# Designing a nanobody against a Thermotogales DUF4911 domain-containing protein

The nanobody covers a mostly helical surface of the DUF4911 domain-containing protein from Thermotogales, where aromatic and aliphatic side chains lie among acidic and polar ones.

Target sequence: MEYDIYVKMAREDVHTLGYIVEAEDNLVNIRKYENGLLRILTTEGLKDEVLDFLNELKNFIPLEVVDVRVNNGDI

Starting nanobody: QVQLQESGGGLVQAGGSLRLSCAASGYTSSISMTGWYRQAPGKEREFVAAILDNGGARYADSVKGRFTISRDNAKNTVYLQMNSLKPEDTAVYYCAALAARGRPRAYWGQGTQVTVSS

Here is the predicted structure of the unmutated complex.
Amino acid sequence: MEYDIYVKMAREDVHTLGYIVEAEDNLVNIRKYENGLLRILTTEGLKDEVLDFLNELKNFIPLEVVDVRVNNGDI
Amino acid sequence: QVQLQESGGGLVQAGGSLRLSCAASGYTSSISMTGWYRQAPGKEREFVAAILDNGGARYADSVKGRFTISRDNAKNTVYLQMNSLKPEDTAVYYCAALAARGRPRAYWGQGTQVTVSS
Repeated sequence: MEYDIYVKMAREDVHTLGYIVEAEDNLVNIRKYENGLLRILTTEGLKDEVLDFLNELKNFIPLEVVDVRVNNGDI
Repeated sequence: QVQLQESGGGLVQAGGSLRLSCAASGYTSSISMTGWYRQAPGKEREFVAAILDNGGARYADSVKGRFTISRDNAKNTVYLQMNSLKPEDTAVYYCAALAARGRPRAYWGQGTQVTVSS
């Protein structure tokens, strides 16, 4: 089962997030950024780890997790 | 483990300048980002500036054009150059480091007081 995590953040910070996550784990699968909202795709097994990562990151980058929902097949 | 030591705070007149330093020790190769935060009395802690290990920097809107963050990799030190200081900049300034390689962890310094008099 896959989940979408929606994160409110500024466009310049999405580039920063991309740099941080591409260096190591491929933990965060960035799918789309539109109208101030970033969509991250994750699995049920990784969802909590991604949310924990975002919780630590918000100490450094203004971001807010605004929704977590089951992915209905969106790429 | 990462330890952070701030220095450079003090009293300065409005329009003046200060340079804060954040020296990191321990397992510093794990640090992906280092930033500065501030907390004024009666207010929530707010983001000021951050710098990535590749040199990319970002700033809060309230300090853009006045503050510059930089790093000296040889000294494992991040600097915050604060120019054109205003009384509103008065706060305790905290250094924080994100060790994001592997499991994410945040490390915080003890803070340094900056007081800007009018």

All structures and binding outcomes here are computed rather than measured. Residues are numbered sequentially along each chain, not by an antibody scheme. Each variant is made from, and compared with, the incumbent: the best design so far.

## L98->F

What happens when a CDR3 leucine becomes phenylalanine? Predicted binding is improved, and this variant becomes the incumbent. L98 rests only against target F60, whereas the ring also reaches target I20, F53, E56 and L57, probably filling a largely hydrophobic space between helices. Binder R58, R101 and R103 gain polar contacts too.

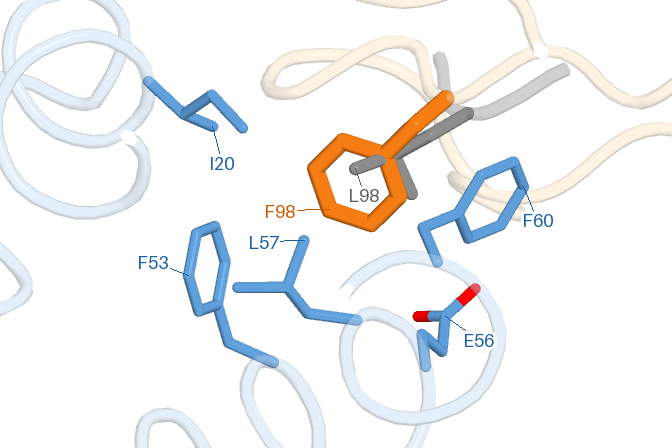
L98->F beside target I20, F53, E56, L57 and F60, with the old side chain gray, the new one orange and target residues blue. These views use one predicted model apiece and draw its polar contacts as dashes; the text goes by what most predictions agree on, which may be fewer bonds.

## M33->I and A100->V

How do isoleucine in CDR1 and valine in CDR3 fare together? They improve predicted binding, and both are kept. I33 meets the same target residues as methionine: I20, F60 and I61. V100 settles against target A23 and E24, which alanine only grazes. Either branched side chain could be providing a snugger fit.

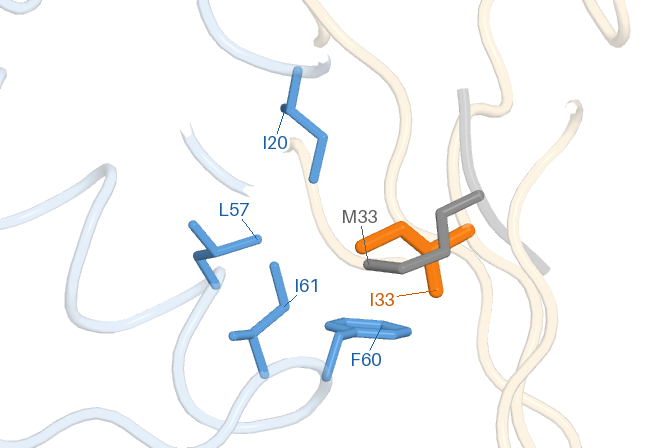
M33->I with target I20, L57, F60 and I61.

## A106->T

Does threonine at this CDR3 position make a difference? Predicted binding is essentially unchanged, so the incumbent stays. T106 keeps alanine's backbone hydrogen bond to target E56 and its contact with target F60, adding a side-chain hydrogen bond to E56. Binder R101 loses its packing against target E24, which may offset the gain.

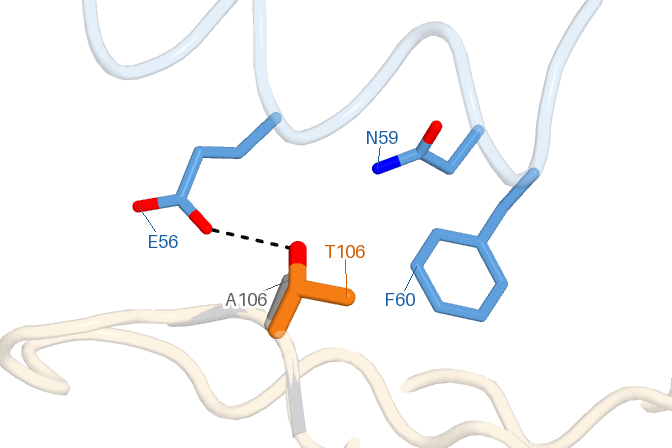
A106->T with target E56, N59 and F60.

## I33->T and A96->I

What follows from a polar residue in CDR1 and a bulkier one in CDR3? Predicted binding is greatly reduced, and neither is kept. In the incumbent, I33 touches target I20, F60 and I61, and A96 touches target F60. The variant cannot be placed reliably, so lost hydrophobic contact and crowding are only possible explanations.

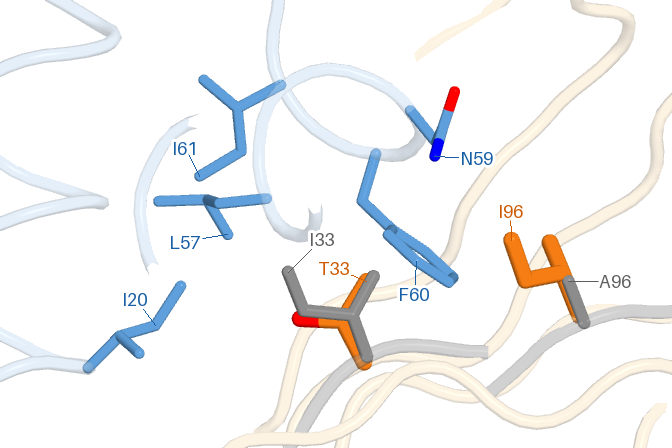
I33->T and A96->I, laid onto the earlier design's pose, with target I20, L57, N59, F60 and I61.

## S32->Y, L52->V and A106->T

Suppose threonine returns alongside a CDR1 tyrosine and a CDR2 valine? Predicted binding is improved, and all three enter the incumbent. Where serine merely brushes target I20, Y32 lies across target Y19, I20, A23 and E24 and hydrogen bonds to E24. V52 keeps leucine's contact with target T16 and adds Y19, while the T106 side chain hydrogen bonds to target E56 and N59. Tyrosine's ring and hydroxyl plausibly suit its mixed patch, but its contribution is not isolated.

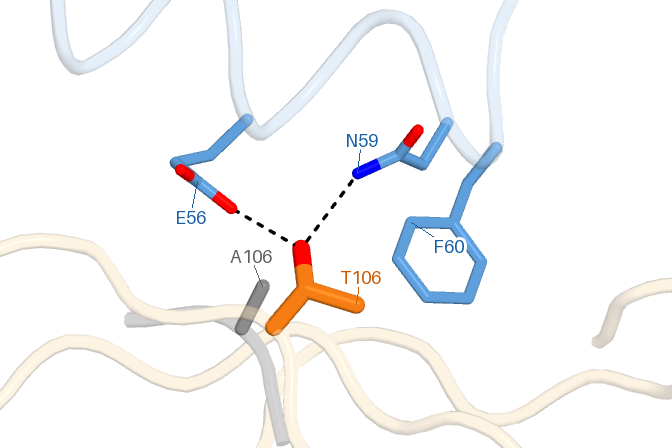
A106->T beside target E56, N59 and F60.

## I33->M, P104->A and T106->N

What if methionine is restored in CDR1 along with two CDR3 replacements? The result is a large reduction in predicted binding, and the incumbent stands. M33 keeps isoleucine's partners, but A104 loses proline's hold on target F53 and E56. N106 still hydrogen bonds to target E56 and N59 but leaves F60, and binder Y32 parts from target E24. Any of these shifts could contribute.

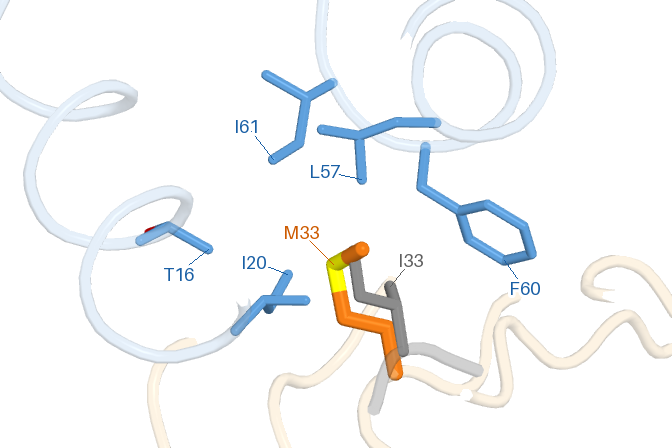
I33->M with target T16, I20, L57, F60 and I61.

## A50->F, R58->A and V100->I

How does the design respond to more hydrophobic residues in CDR2 and CDR3? Predicted binding is reduced, so the variant is dropped. F50 presses against target F60 and I61, where alanine only skims F60, and I100 adds target F53 to valine's contact with E24. However, A58 gives up arginine's salt bridge to target D13 and its contact with target P62, losses that may outweigh the new packing.

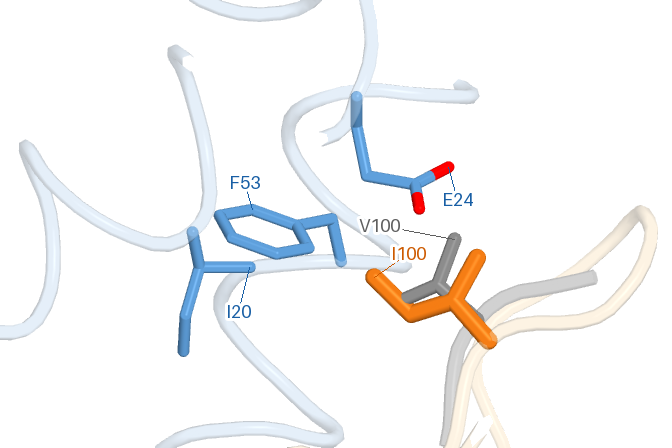
V100->I with target I20, E24 and F53.

## I33->S, F98->L and P104->I

What comes of serine in CDR1 with leucine and isoleucine in CDR3? Predicted binding is sharply reduced, and none is retained. S33 loses target I20 and I61, keeping only F60, and L98 loses target I20, F53 and L57. I104 preserves proline's contacts, so thinner hydrophobic packing at binder positions 33 and 98 is the likelier cause.

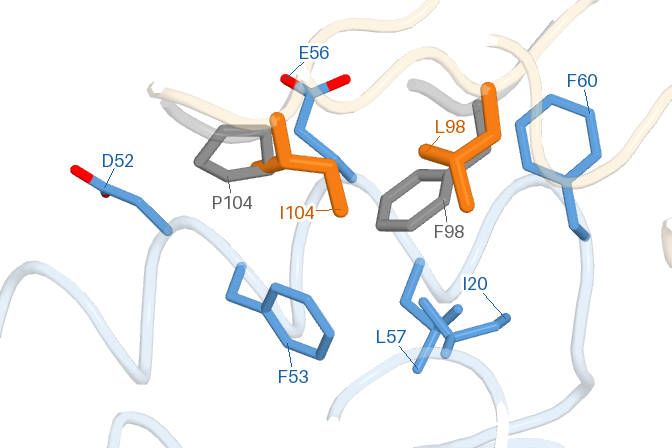
F98->L and P104->I with target I20, D52, F53, E56, L57 and F60.

## I33->R, D53->P and F98->L

And if that leucine accompanies a CDR1 arginine and a CDR2 proline? Predicted binding is greatly reduced, leaving the incumbent in place. No dependable model of the complex emerges, so the new contacts are unknown. Arginine's charge may be unwelcome among target I20, F60 and I61, and proline cannot reproduce binder D53's hydrogen bond to target Y19.

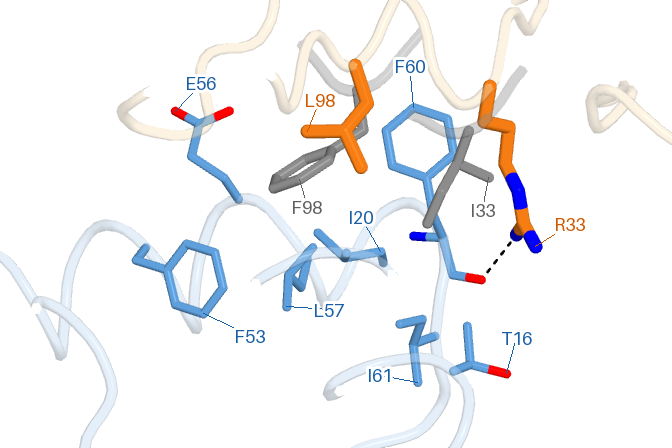
F98->L and I33->R with target T16, I20, F53, E56, L57, F60 and I61.

## F98->L

What does this CDR3 leucine do alone? It reduces predicted binding, so phenylalanine stays. L98 still meets target E56, L57 and F60 but no longer I20 or F53. Binder Y32 also loses target Y19, and binder I33 loses target I61, suggesting that the ring helps seat CDR1.

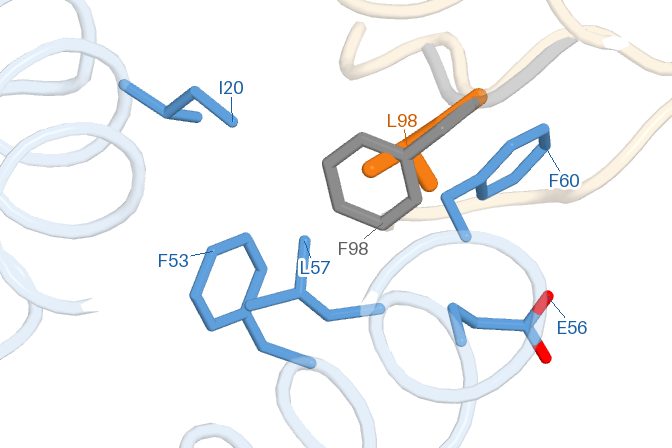
F98->L with target I20, F53, E56, L57 and F60.

## P104->A

How does exchanging the CDR3 proline for alanine fare by itself? Predicted binding is improved, and A104 is carried forward. Both residues contact target F53 and E56, so the contacts do not explain the gain; a freer backbone might. This replacement also appears in a variant with much weaker predicted binding, showing that a combination can hide a useful change.

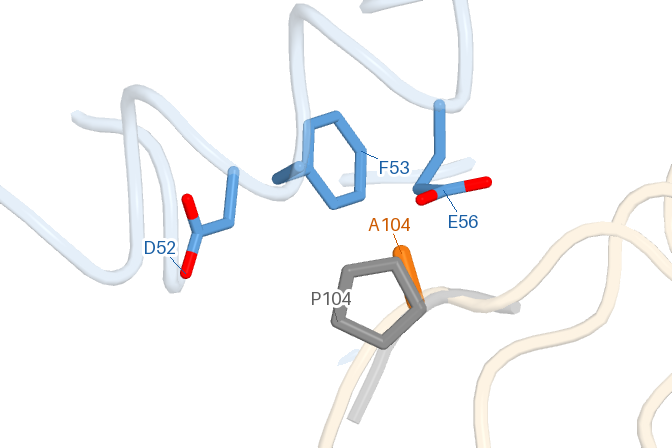
P104->A with target D52, F53 and E56.

## Y32->R and T106->Y

What is the effect of arginine in CDR1 and tyrosine in CDR3? Predicted binding is much reduced, and both are discarded. Despite its positive charge, R32 forms no salt bridge with target E24 and keeps only target I20 of tyrosine's partners. Y106 leans on target N59 and F60 but lacks threonine's hydrogen bonds. Both positions lose polar contacts, which probably contributes.

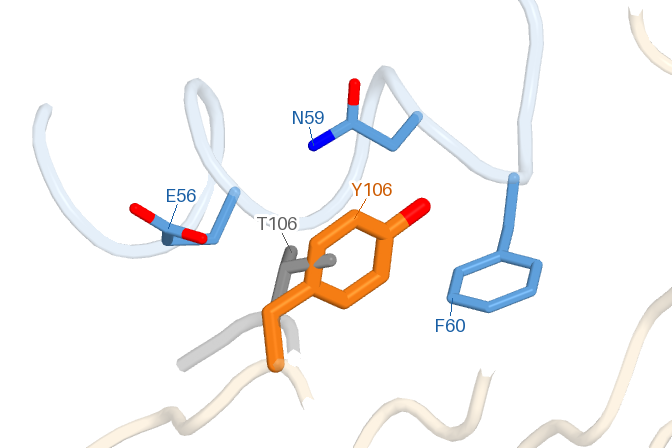
T106->Y with target E56, N59 and F60.

## F98->M

How does a flexible methionine compare with the CDR3 phenylalanine? It greatly reduces predicted binding, and the incumbent holds. M98 retains target I20, E56, L57 and F60, losing only F53. That small change hardly explains so large a drop, but a rigid, flat ring may fill this space better than a flexible chain.

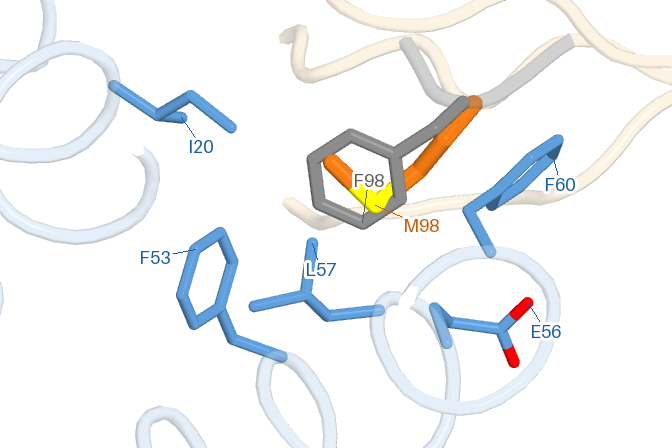
F98->M with target I20, F53, E56, L57 and F60.

## V52->I, D53->P and F98->L

Where do two CDR2 replacements plus the CDR3 leucine lead? Predicted binding is reduced, and the variant is set aside. I52 keeps target T16 but loses Y19, while P53 touches both without aspartate's hydrogen bond. L98 again misses target I20 and F53. Since leucine alone lowers predicted binding, the effect of the CDR2 pair is unclear.

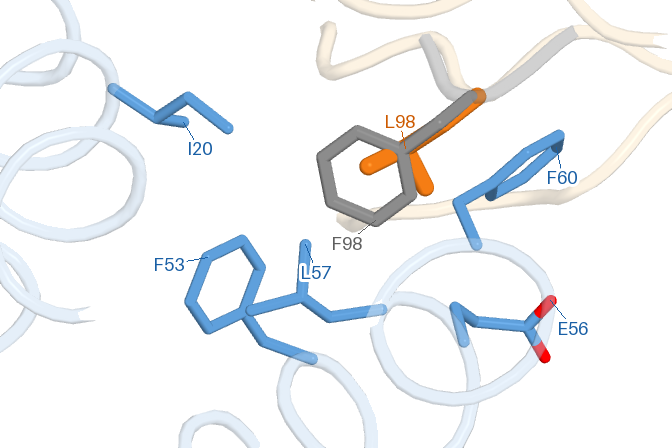
F98->L among target I20, F53, E56, L57 and F60.

## A97->G and F98->I

What about glycine and isoleucine side by side in CDR3? A steep reduction in predicted binding follows, and neither is adopted. Binder position 97 scarcely reaches target F60 either way, while I98 loses target I20 and F53. The missing ring is a likely cause, though glycine may also loosen the loop.

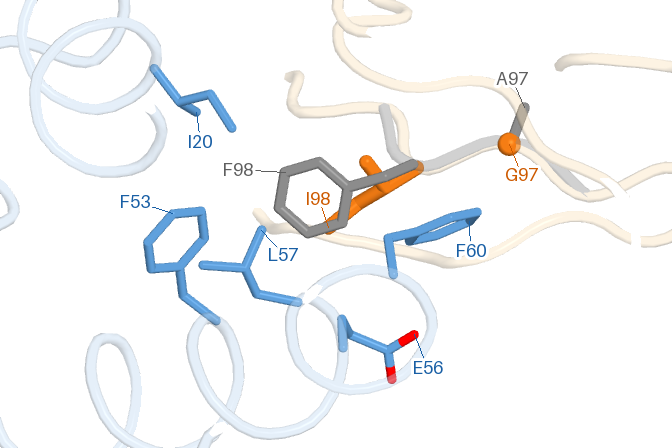
F98->I and A97->G with target I20, F53, E56, L57 and F60.

## G35->R

What happens when a CDR1 glycine becomes arginine? Predicted binding is heavily reduced, so glycine remains. G35 makes only glancing contact with target F60, whereas R35 lies against it and hydrogen bonds to its backbone. Yet binder Y37 loses its packing against target N59, as does binder R58 against target P62, suggesting that the long side chain disturbs its neighbors.

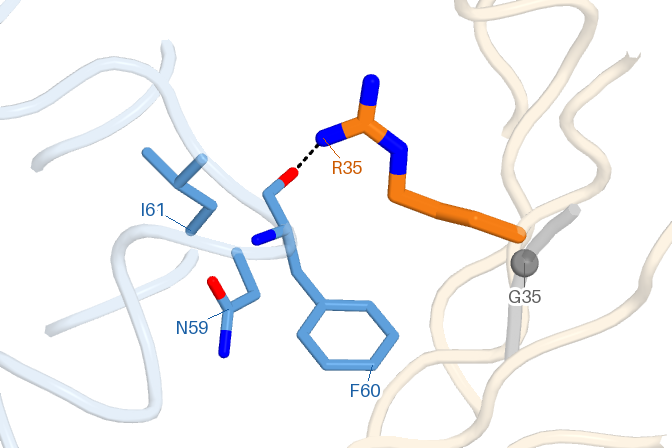
G35->R with target N59, F60 and I61.

## The resulting design and what the target wants

The best design combines S32->Y, M33->I, L52->V, L98->F, A100->V, P104->A and A106->T. Its predicted binding is greatly improved over the start, and its interface is modelled with confidence.

Final nanobody: QVQLQESGGGLVQAGGSLRLSCAASGYTSSIYITGWYRQAPGKEREFVAAIVDNGGARYADSVKGRFTISRDNAKNTVYLQMNSLKPEDTAVYYCAAFAVRGRARTYWGQGTQVTVSS

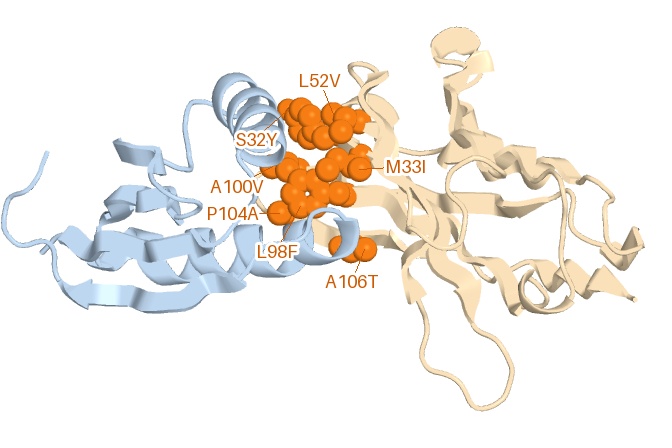
The whole final complex, with the target pale blue, the binder pale orange and side chains that differ from the start as orange spheres.

The predictions favor a binder that fills the hydrophobic patch formed by target I20, F53, L57, F60 and I61. The clearest preference is phenylalanine at binder position 98, the only residue tried there that reaches target F53. Alanine is also preferred to proline at binder position 104.

Evidence from combined replacements supports a branched hydrophobic residue at binder position 33, tyrosine at 32 to pair with target E24, and valines at binder positions 52 and 100. Binder T106 supplies hydrogen bonds to target E56 and N59, though it brings no predicted gain alone.

The predictions disfavor leucine or methionine at binder position 98 and arginine at 35. Less certainly, they disfavor polar or charged residues at 33, extra bulk at 96, and giving up binder Y32, R58 or T106. They favor new contacts that leave the central hydrophobic packing and its polar rim in place.